Substitutions in a nanobody against a 4-fold beta flower domain-containing protein

The target is a 4-fold beta flower domain-containing protein, modelled with this sequence: MKFLYDSNGKQIAYEDDGDLFSEDGKYLGYYYDDYEIFVSKNGRYLGEIYDDDRLVARINSGFSSTKFSVRSGSVGTRYSGYSTSGISLPSQYENVKDI

The starting nanobody, numbered sequentially and not by an antibody scheme, is: QVQLVETGGGLVQAGGSLRLSCAASGNTFGIFIMGWYRQAPGKQRELVAAISSKGRAVYADSVQGRFTISRDNAKNAVYLQMNSLTPEDTAVYFCNAVQARRSRGFTYDDYWGQGTQVTVSS

Backbone model:
């Protein structure tokens, strides 16, 4: 299990065994390890990991126009996460939107 | 460093087919995510297809069912079979290689070829 943060250090999600959950345990999508990306519950590019634990999206990602498989979601556990320090993002990344 | 060289572009009539090839230099080809991108005049470069080091392919919505990406790790090559071509497929096609960032902790960039022109006449 791994807690995931935005660039400001606020926890926004966690990943457990390839599944992505909100803090309150709602299924958000899955990790596609082949491409090192997260895929949303709707089968679309959601984002990727920057700097070990930041959940970010690549601006103008080529995957934005790709349809991925939709997987059955699971019910996660509520994890009220911690915060971490803020960082600057490279210009090709932004924080994930609409979680 | 990786060098990528595309071949197989050209002029083709609508409904026709072309096969693009990308030759890669280097000993570590098998660990790369390989891709084909295209750029038409006045448009952003867009992903057409990618194939992972495990051989699993993904496609842009606009080419799904018409294009097939494949790789041959023994020859350090990646291919794009393009069928049922339309004038909307006219673009410069670029080969791309990306090393998995998680396994190395890097955020560094992709490798790109020089491109090959594909022109589909109606």
């Amino acid at each position: 299990m791994k807690f995931l943060y935005d660039s400001n250090g606020k926890q926004i999600a966690y990943e457990d065994d390839g599944d992505l959950f909100s803090e309150d345990g709602k299924y958000l999508g899955y990790y596609y390890d082949d491409y090192e990306i997260f895929v949303s519950k709707n089968g679309r590019y959601l984002g990727e990991i920057y700097d070990d634990d930041r959940l970010v999206a690549r601006i103008n990602s080529g995957f934005s126009s790709t349809k991925f498989s939709v997987r059955s979601g699971s019910v996660g556990t509520r994890y009220s996460g911690y915060s971490t320090s803020g960082i600057s993002l490279p210009s090709q990344y932004e924080n994930v939107k609409d979680i | 460093q990786v060098q990528l060289v595309e071949t197989g572009g050209g002029l083709v009539q609508a409904g026709g087919s072309l096969r693009l090839s990308c030759a890669a230099s280097g000993n570590t080809f098998g660990i790369f995510i390989m891709g084909w991108y295209r750029q038409a005049p006045g448009k952003q470069r867009e992903l057409v297809a990618a194939i992972s080091s495990k051989g699993r392919a993904v496609y842009a919505d606009s080419v799904q069912g018409r294009f097939t990406i494949s790789r041959d790790n023994a020859k350090n090559a990646v291919y794009l079979q393009m069928n049922s071509l339309t004038p909307e497929d006219t673009a410069v096609y670029f080969c791309n290689a990306v090393q998995a960032r998680r396994s190395r902790g890097f955020t560094y960039d992709d490798y790109w070829g020089q491109g090959t022109q594909v022109t589909v006449s109606s």

All structures and binding outcomes here are computational predictions, and none has been measured.

Mutant 1. The binder's substitutions are alanine 50 to leucine, alanine 57 to leucine and arginine 102 to glycine. In CDR2, Ala50 rests against target Tyr35 and makes a backbone hydrogen bond with it, while Ala57 only grazes it. In CDR3, Arg102 makes a backbone hydrogen bond with target Glu36. Next to the reference (the best design so far, here the starting one), this mutant is predicted to bind far worse. No reliable bound arrangement emerges, perhaps because leucine crowds target Tyr35.

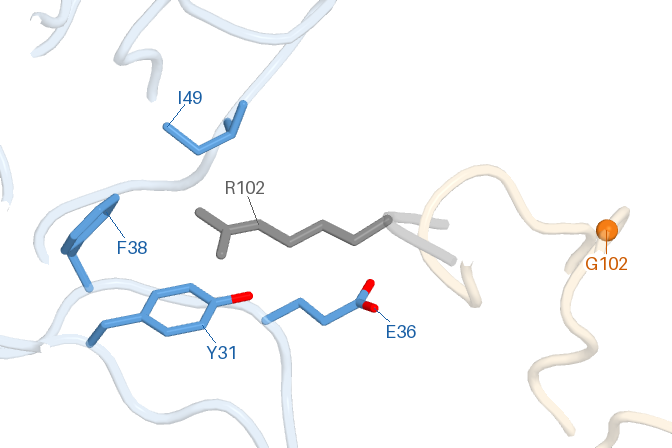
Arginine 102 to glycine is laid onto the reference pose, with the old side chain gray, the new one orange, and target Tyr31, Glu36, Phe38 and Ile49 blue. Throughout, dashed lines are the polar contacts of just the one model drawn; some don't hold up in repeat predictions, and the text doesn't count them.

Mutant 2. This mutant changes isoleucine 33, alanine 50 and valine 58, each to tyrosine. All three original residues, Ile33 in CDR1 and the others in CDR2, lie against target Tyr35, and Val58 also meets target Phe63, Thr66 and Phe68. The mutant is likely to bind much less avidly than the reference. Its contacts are uncertain, but three large rings may not fit around one target tyrosine.

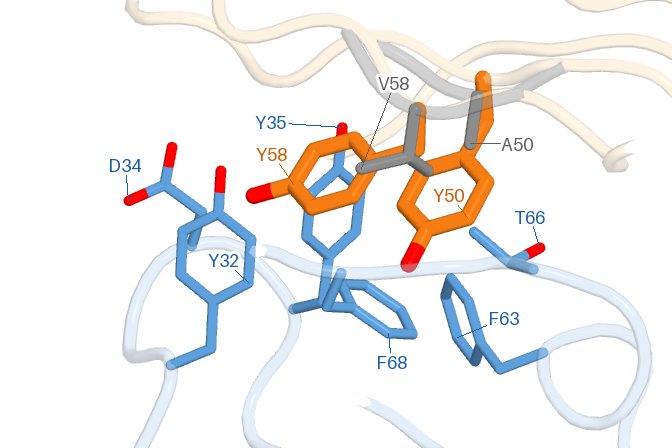
Valine 58 to tyrosine and alanine 50 to tyrosine are overlaid near target Tyr35, Phe63 and Phe68.

Mutant 3. Valine 58 to tyrosine is now evaluated alone, replacing the side chain nestled among target Tyr35, Phe63, Thr66 and Phe68. The result is predicted to be a far looser binder than the reference. It cannot be placed confidently, which suggests that this largely aromatic pocket has room for valine but not for a phenol ring.

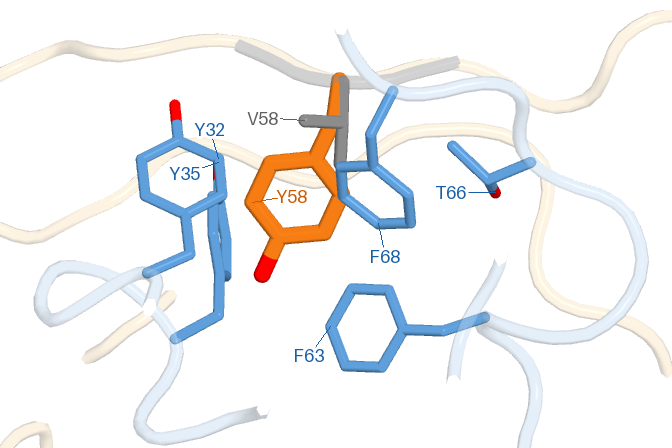
Valine 58 to tyrosine is overlaid among target Tyr35, Phe63, Thr66 and Phe68.

Mutant 4. Valine 58 to threonine, in the same pocket, comes with alanine 100 to glutamate and arginine 101 to lysine in CDR3. Ala100 brushes target Glu36. Arg101 makes a backbone hydrogen bond with target Glu36 and a salt bridge with target Glu48, but lies near the like charge of target Arg58. Swapped into the reference, these changes severely impair predicted binding. No dependable pose results. A hydroxyl in the greasy pocket or an acid beside target Glu36 could each be costly.

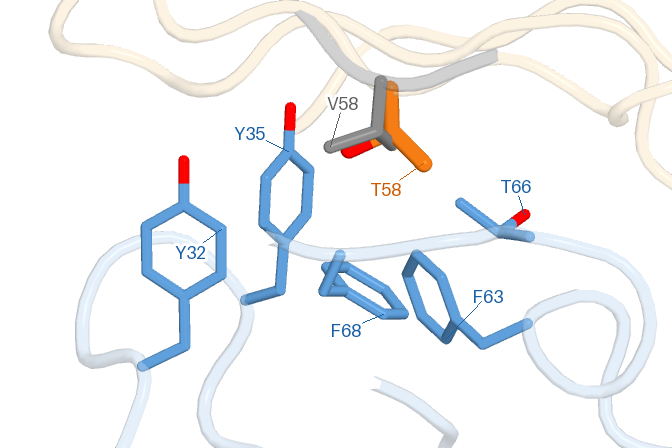
Valine 58 to threonine is overlaid among target Tyr35, Phe63, Thr66 and Phe68.

Mutant 5. The substitutions are lysine 54 to serine, alanine 100 to glycine and arginine 101 to asparagine. Lys54, in CDR2, forms a salt bridge with target Asp33, Ala100 skims target Glu36, and Arg101 pairs with target Glu48. The computed affinity, set against the reference, comes out far behind. The complex is poorly defined, and losing two positive charges that face target acids is a plausible cause.

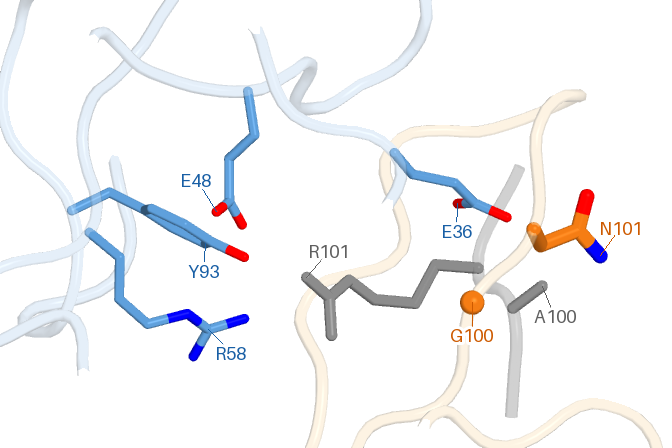
Arginine 101 to asparagine and alanine 100 to glycine appear with target Glu36, Glu48 and Arg58.

Mutant 6. Serine 52 to threonine joins arginine 101 to phenylalanine and threonine 107 to glutamate. Ser52, in CDR2, nestles against target Asp34 and Tyr35 and hydrogen bonds with both. Arg101 pairs with target Glu48, and Thr107 in CDR3 has no lasting partner. In comparison to the reference, the mutant shows a large loss of predicted affinity. Its placement is unreliable, possibly through crowding at position 52 or the missing salt bridge.

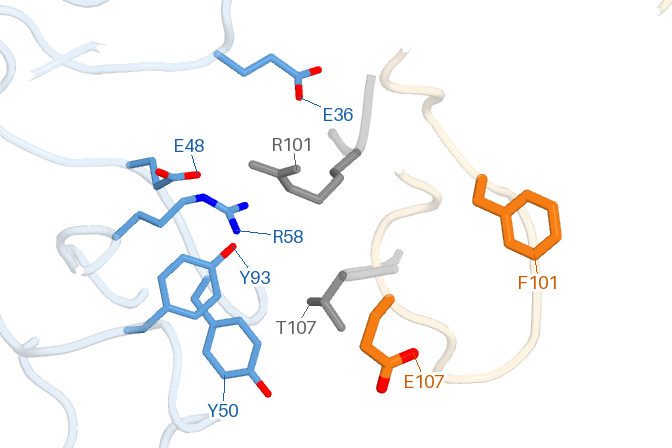
Arginine 101 to phenylalanine and threonine 107 to glutamate are overlaid near target Glu36, Glu48 and Tyr50.

Mutant 7. This mutant carries isoleucine 33 to leucine, lysine 54 to arginine and alanine 100 to proline. The old residues meet target Tyr35, Asp33 and, lightly, Glu36, respectively. Next to the reference, it is predicted to bind far worse. There are no trustworthy contacts to explain this, although proline could distort CDR3 and even conservative swaps alter shape.

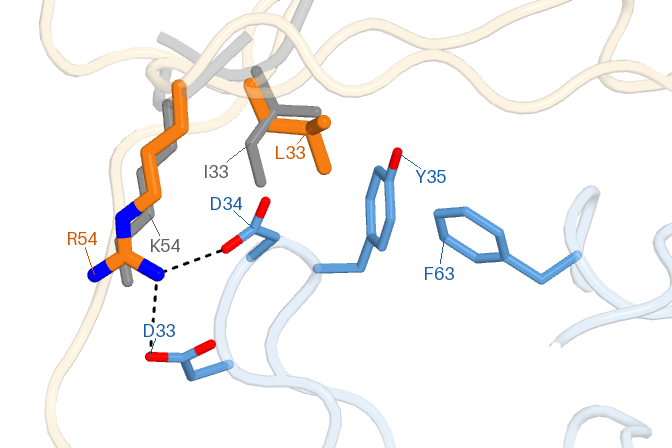
Lysine 54 to arginine and isoleucine 33 to leucine appear with target Asp33, Asp34 and Tyr35.

Mutant 8. Isoleucine 33 to leucine is made alone, where the binder leans on target Tyr35. The mutant is likely to bind much less avidly than the reference, and it finds no convincing pose. This substitution could therefore account for mutant 7. Since the two residues are isomers, the position of the branch probably matters more than hydrophobicity alone.

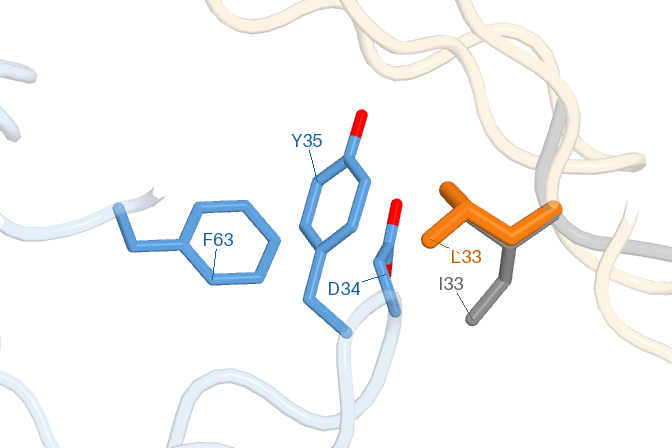
Isoleucine 33 to leucine is overlaid near target Asp34, Tyr35 and Phe63.

Mutant 9. Under evaluation are alanine 50 to valine, alanine 57 to glycine and arginine 101 to phenylalanine. Both alanines adjoin target Tyr35, Ala50 more closely, and Arg101 engages target Glu36 and Glu48. The result is modelled as a far looser binder than the reference. With no clear pose, extra bulk at 50, a floppier CDR2 and the lost charge all remain possible causes.

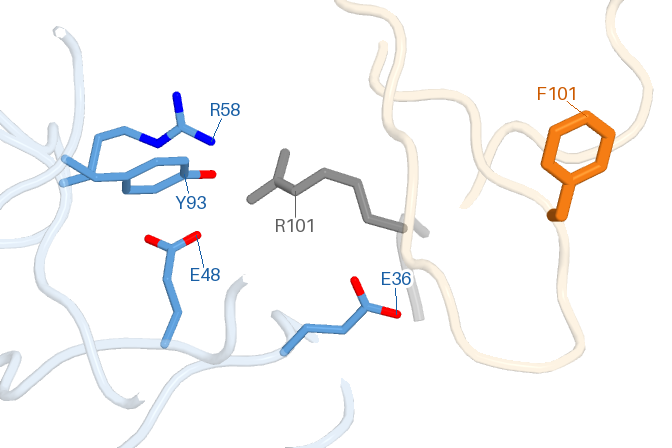
Arginine 101 to phenylalanine is overlaid near target Glu36, Glu48 and Arg58.

Mutant 10. The substitutions are arginine 56 to asparagine, alanine 100 to glycine and serine 103 to threonine. Arg56, in CDR2, forms salt bridges with target Asp33 and Asp34 and a backbone hydrogen bond with target Tyr35. Ala100 grazes target Glu36, and Ser103 has no stable contact. Swapped into the reference, these changes leave predicted binding about the same and are not kept. Asn56 retains the backbone bond and hydrogen bonds to target Asp34, which may offset the lost salt bridges. The other two positions remain peripheral.

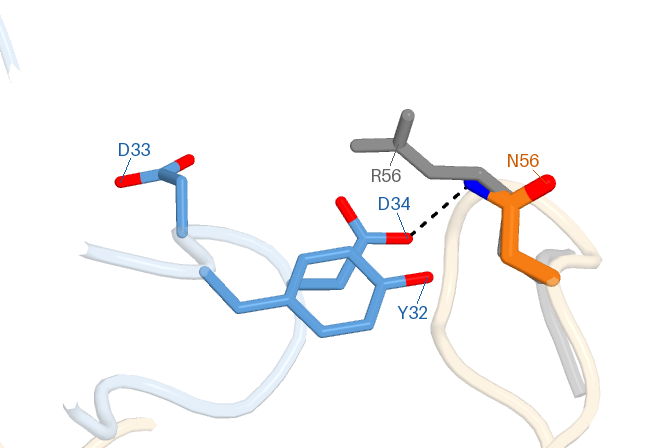
Arginine 56 to asparagine appears with target Tyr32, Asp33 and Asp34.

Mutant 11. Alanine 57 to proline alters a CDR2 residue that only skims target Tyr35. The predicted affinity, set against the reference, comes out ahead, and this mutant becomes the reference. Pro57 makes no more contact than alanine does. Elsewhere, binder Ala100 settles against target Glu36 and binder Arg101 no longer sits close to target Arg58, though binder Arg56 loses its bridge to target Asp33. Proline may act indirectly, holding the backbone in a suitable shape.

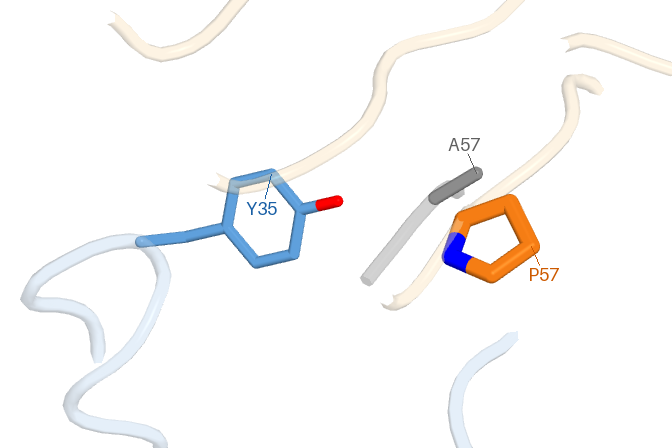
Alanine 57 to proline appears beside target Tyr35.

Mutant 12. Isoleucine 33 to leucine comes with proline 57 to threonine and valine 98 to glycine. Ile33 presses on target Tyr35, Pro57 brushes it, and Val98 in CDR3 has no persistent partner. In comparison to the reference, the mutant shows a large loss of computed affinity. Its pose is unresolved, and leucine 33 is a suspect given mutant 8.

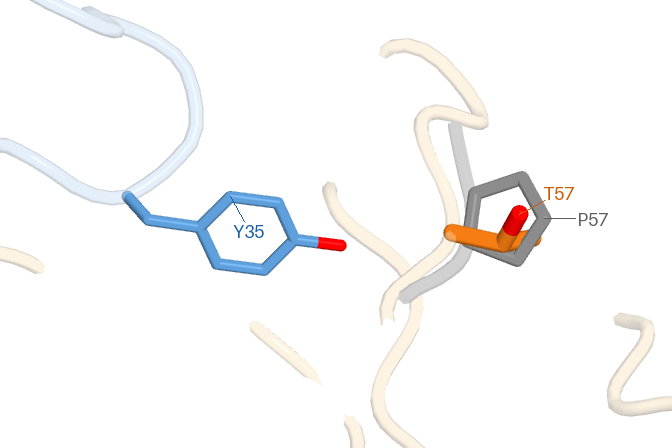
Proline 57 to threonine is overlaid beside target Tyr35.

Mutant 13. Arginine 104 to methionine replaces a CDR3 residue with no regular hold on the target. Next to the reference, the mutant is predicted to bind about equally well, and it is not kept. Methionine finds no partner either, which probably explains why removing the charge matters little.

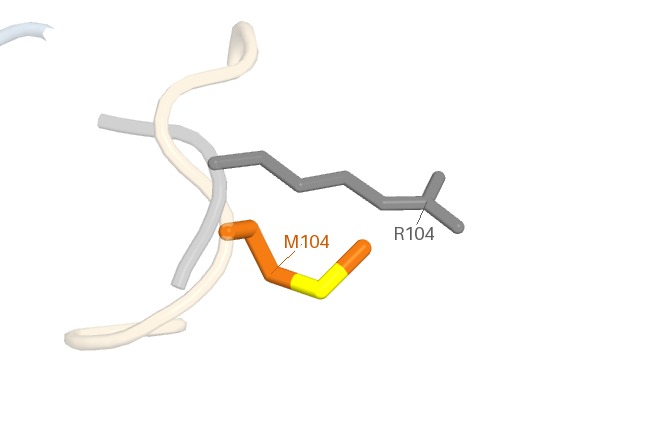
Arginine 104 to methionine is shown with no target residue close enough to draw.

Mutant 14. The substitutions are lysine 54 to aspartate, valine 58 to tyrosine and glycine 105 to valine. In this reference, Lys54 pairs with target Asp33 and Asp34, Val58 meets target Tyr35, Thr66 and Phe68, and Gly105 in CDR3 grazes target Tyr50 and Asp51. The mutant is likely to bind much less avidly than the reference. No credible complex emerges. Tyrosine 58 is already unfavorable alone, and an aspartate facing two target aspartates probably adds repulsion.

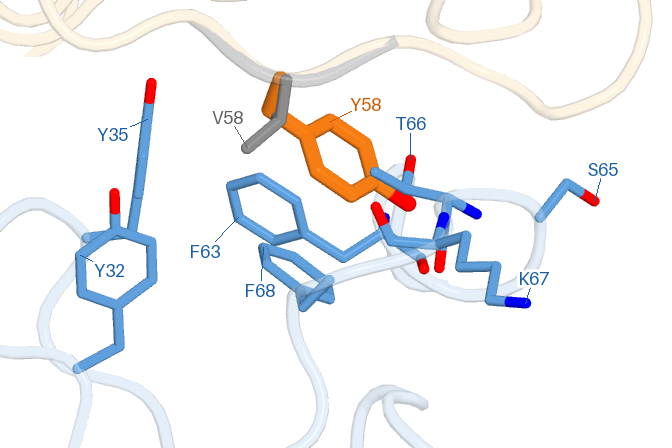
Valine 58 to tyrosine is overlaid among target Tyr35, Phe63, Thr66 and Phe68.

Mutant 15. Evaluated here are isoleucine 51 to tryptophan and tyrosine 59 to serine in CDR2, with glycine 105 to phenylalanine. The old contacts are all light: Ile51 with target Tyr35, Tyr59 with target Ser65, Thr66 and Lys67, and Gly105 with target Tyr50 and Asp51. The result is predicted to be a looser binder than the reference. The binder shifts, and neither new ring gains real contact. Binder Phe32 reaches target Glu36, but binder Lys54 and Arg56 lose their salt bridges to target Asp34, and binder Ser52 bonds to that residue's backbone instead. This disrupted polar network may explain the decline.

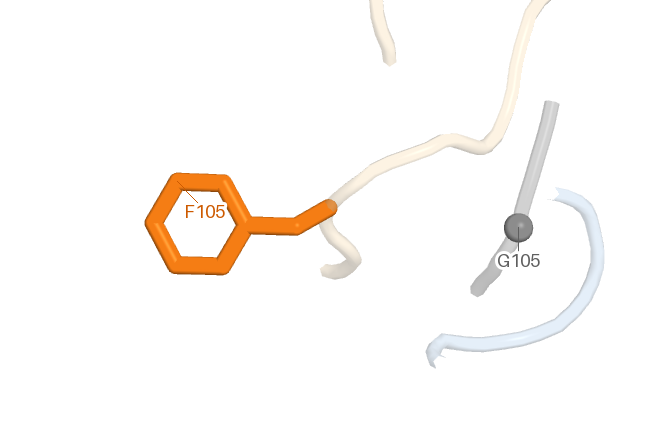
Glycine 105 to phenylalanine is shown with the old binder laid onto the new pose and no target residue close enough to draw.

Mutant 16. Isoleucine 33 to leucine, against target Tyr35, is made alone with Pro57 now present. Swapped into the reference, the change severely impairs predicted binding. The binder again lacks a dependable placement, so proline apparently does not relax the need for isoleucine's shape.

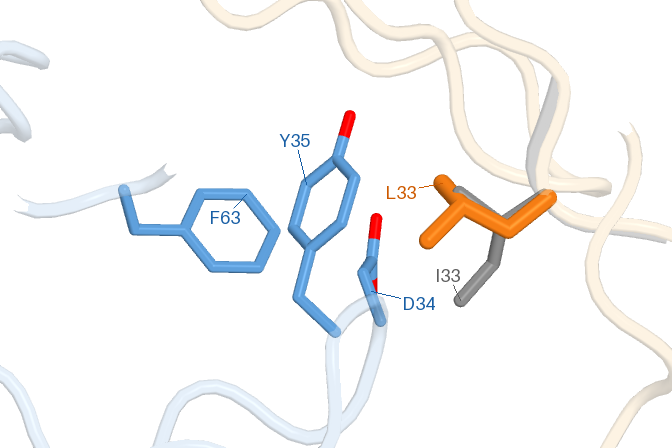
Isoleucine 33 to leucine is overlaid near target Asp34, Tyr35 and Phe63.

Mutant 17. Proline 57 to threonine is the sole substitution, at a position that scarcely reaches target Tyr35. The modelled affinity, set against the reference, comes out far behind. No reliable pose remains, and so faint a contact cannot explain that. A beta-branched threonine may favor a different backbone shape from proline or alanine.

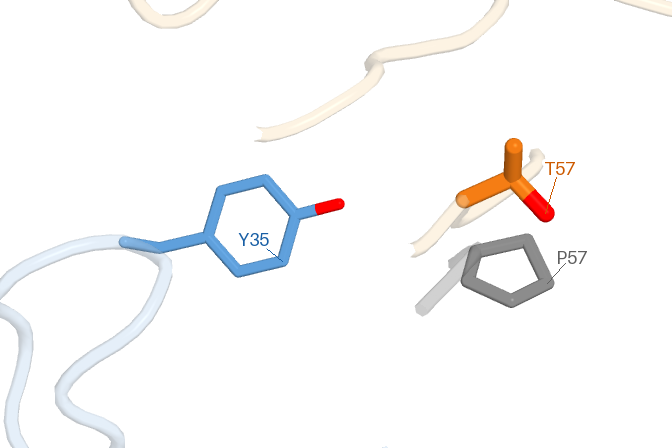
Proline 57 to threonine appears beside target Tyr35.

Mutant 18. This mutant combines alanine 50 to methionine, serine 52 to histidine and tyrosine 59 to histidine. Ala50 and Ser52 hug target Tyr35, Ser52 also bonds to target Asp34, and Tyr59 skims target Ser65 through Lys67. In comparison to the reference, it shows a large loss of expected affinity. Its contacts are undetermined, but larger side chains at 50 and 52 may block the close approach that backbone hydrogen bonds require.

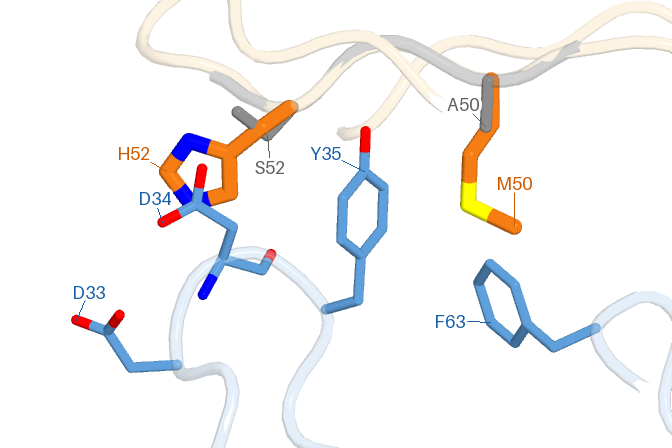
Serine 52 to histidine and alanine 50 to methionine are overlaid near target Asp33, Asp34 and Tyr35.

Mutant 19. The substitutions are phenylalanine 29 to serine in CDR1, arginine 104 to methionine and glycine 105 to serine. Phe29 and Arg104 have no lasting partners, and Gly105 brushes target Tyr50 and Asp51. Next to the reference, this mutant is predicted to bind better, and all three substitutions are kept. None of the new residues holds the target consistently. Instead, binder Phe32 settles on target Tyr35 and Glu36 and binder Phe106 on target Ile49, while binder Ala50 and Ala100 lose their packing against target Tyr35 and Glu36, respectively. The loops may rearrange to present existing rings. No single substitution can take the credit, and methionine 104 alone is about neutral.

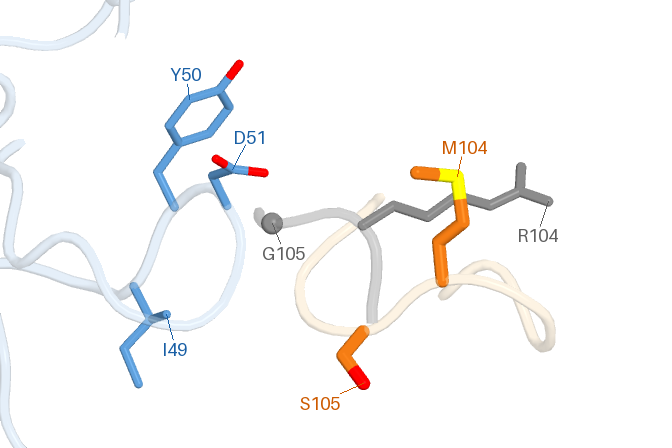
Arginine 104 to methionine and glycine 105 to serine appear with target Ile49, Tyr50 and Asp51.

The best design overall is mutant 19, which carries Ser29, Pro57, Met104 and Ser105. It is predicted to bind far better than the starting nanobody, with moderate confidence in the modelled interface.

Its sequence is: QVQLVETGGGLVQAGGSLRLSCAASGNTSGIFIMGWYRQAPGKQRELVAAISSKGRPVYADSVQGRFTISRDNAKNAVYLQMNSLTPEDTAVYFCNAVQARRSMSFTYDDYWGQGTQVTVSS

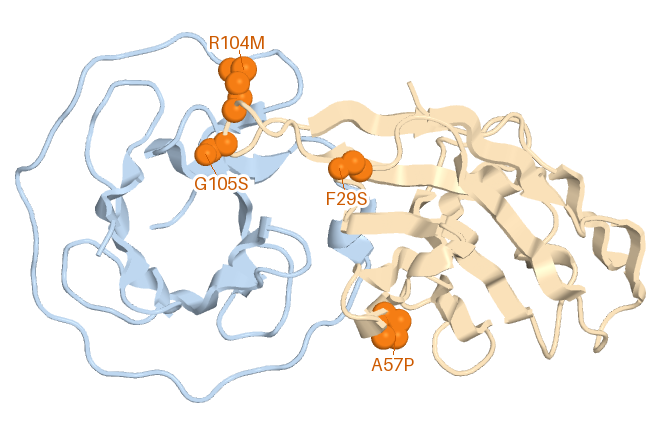
The whole final complex shows the target in pale blue and the binder in pale orange, with side chains that differ from the start as orange spheres.

The predictions favor a binder that fits closely around target Tyr35. That means isoleucine at binder position 33, valine at 58 beside target Phe63, Thr66 and Phe68, and probably small residues at 50 and 52 to preserve backbone hydrogen bonds. Target Asp33 and Asp34 suit positive or hydrogen-bonding partners, supplied by binder Ser52, Lys54 and Arg56, with asparagine apparently tolerated at 56. Proline is favored at 57, perhaps for its backbone shape.

Around this core, binder Phe32 covers target Tyr35 and Glu36, binder Tyr108 hydrogen bonds to target Glu36, and binder Phe106 meets target Ile49 and Asp52. In the binder's framework, Leu47 lies against target Gly62 and Phe63 and Asp61 pairs with target Arg44. None of these five positions is tested by substitution.

The predictions argue most directly against leucine at 33, tyrosine at 58 and threonine at 57. Less certainly, because the evidence comes from combined substitutions, they also disfavor bulk at 50 or 52, acids facing the target's acids, and replacing binder Arg101.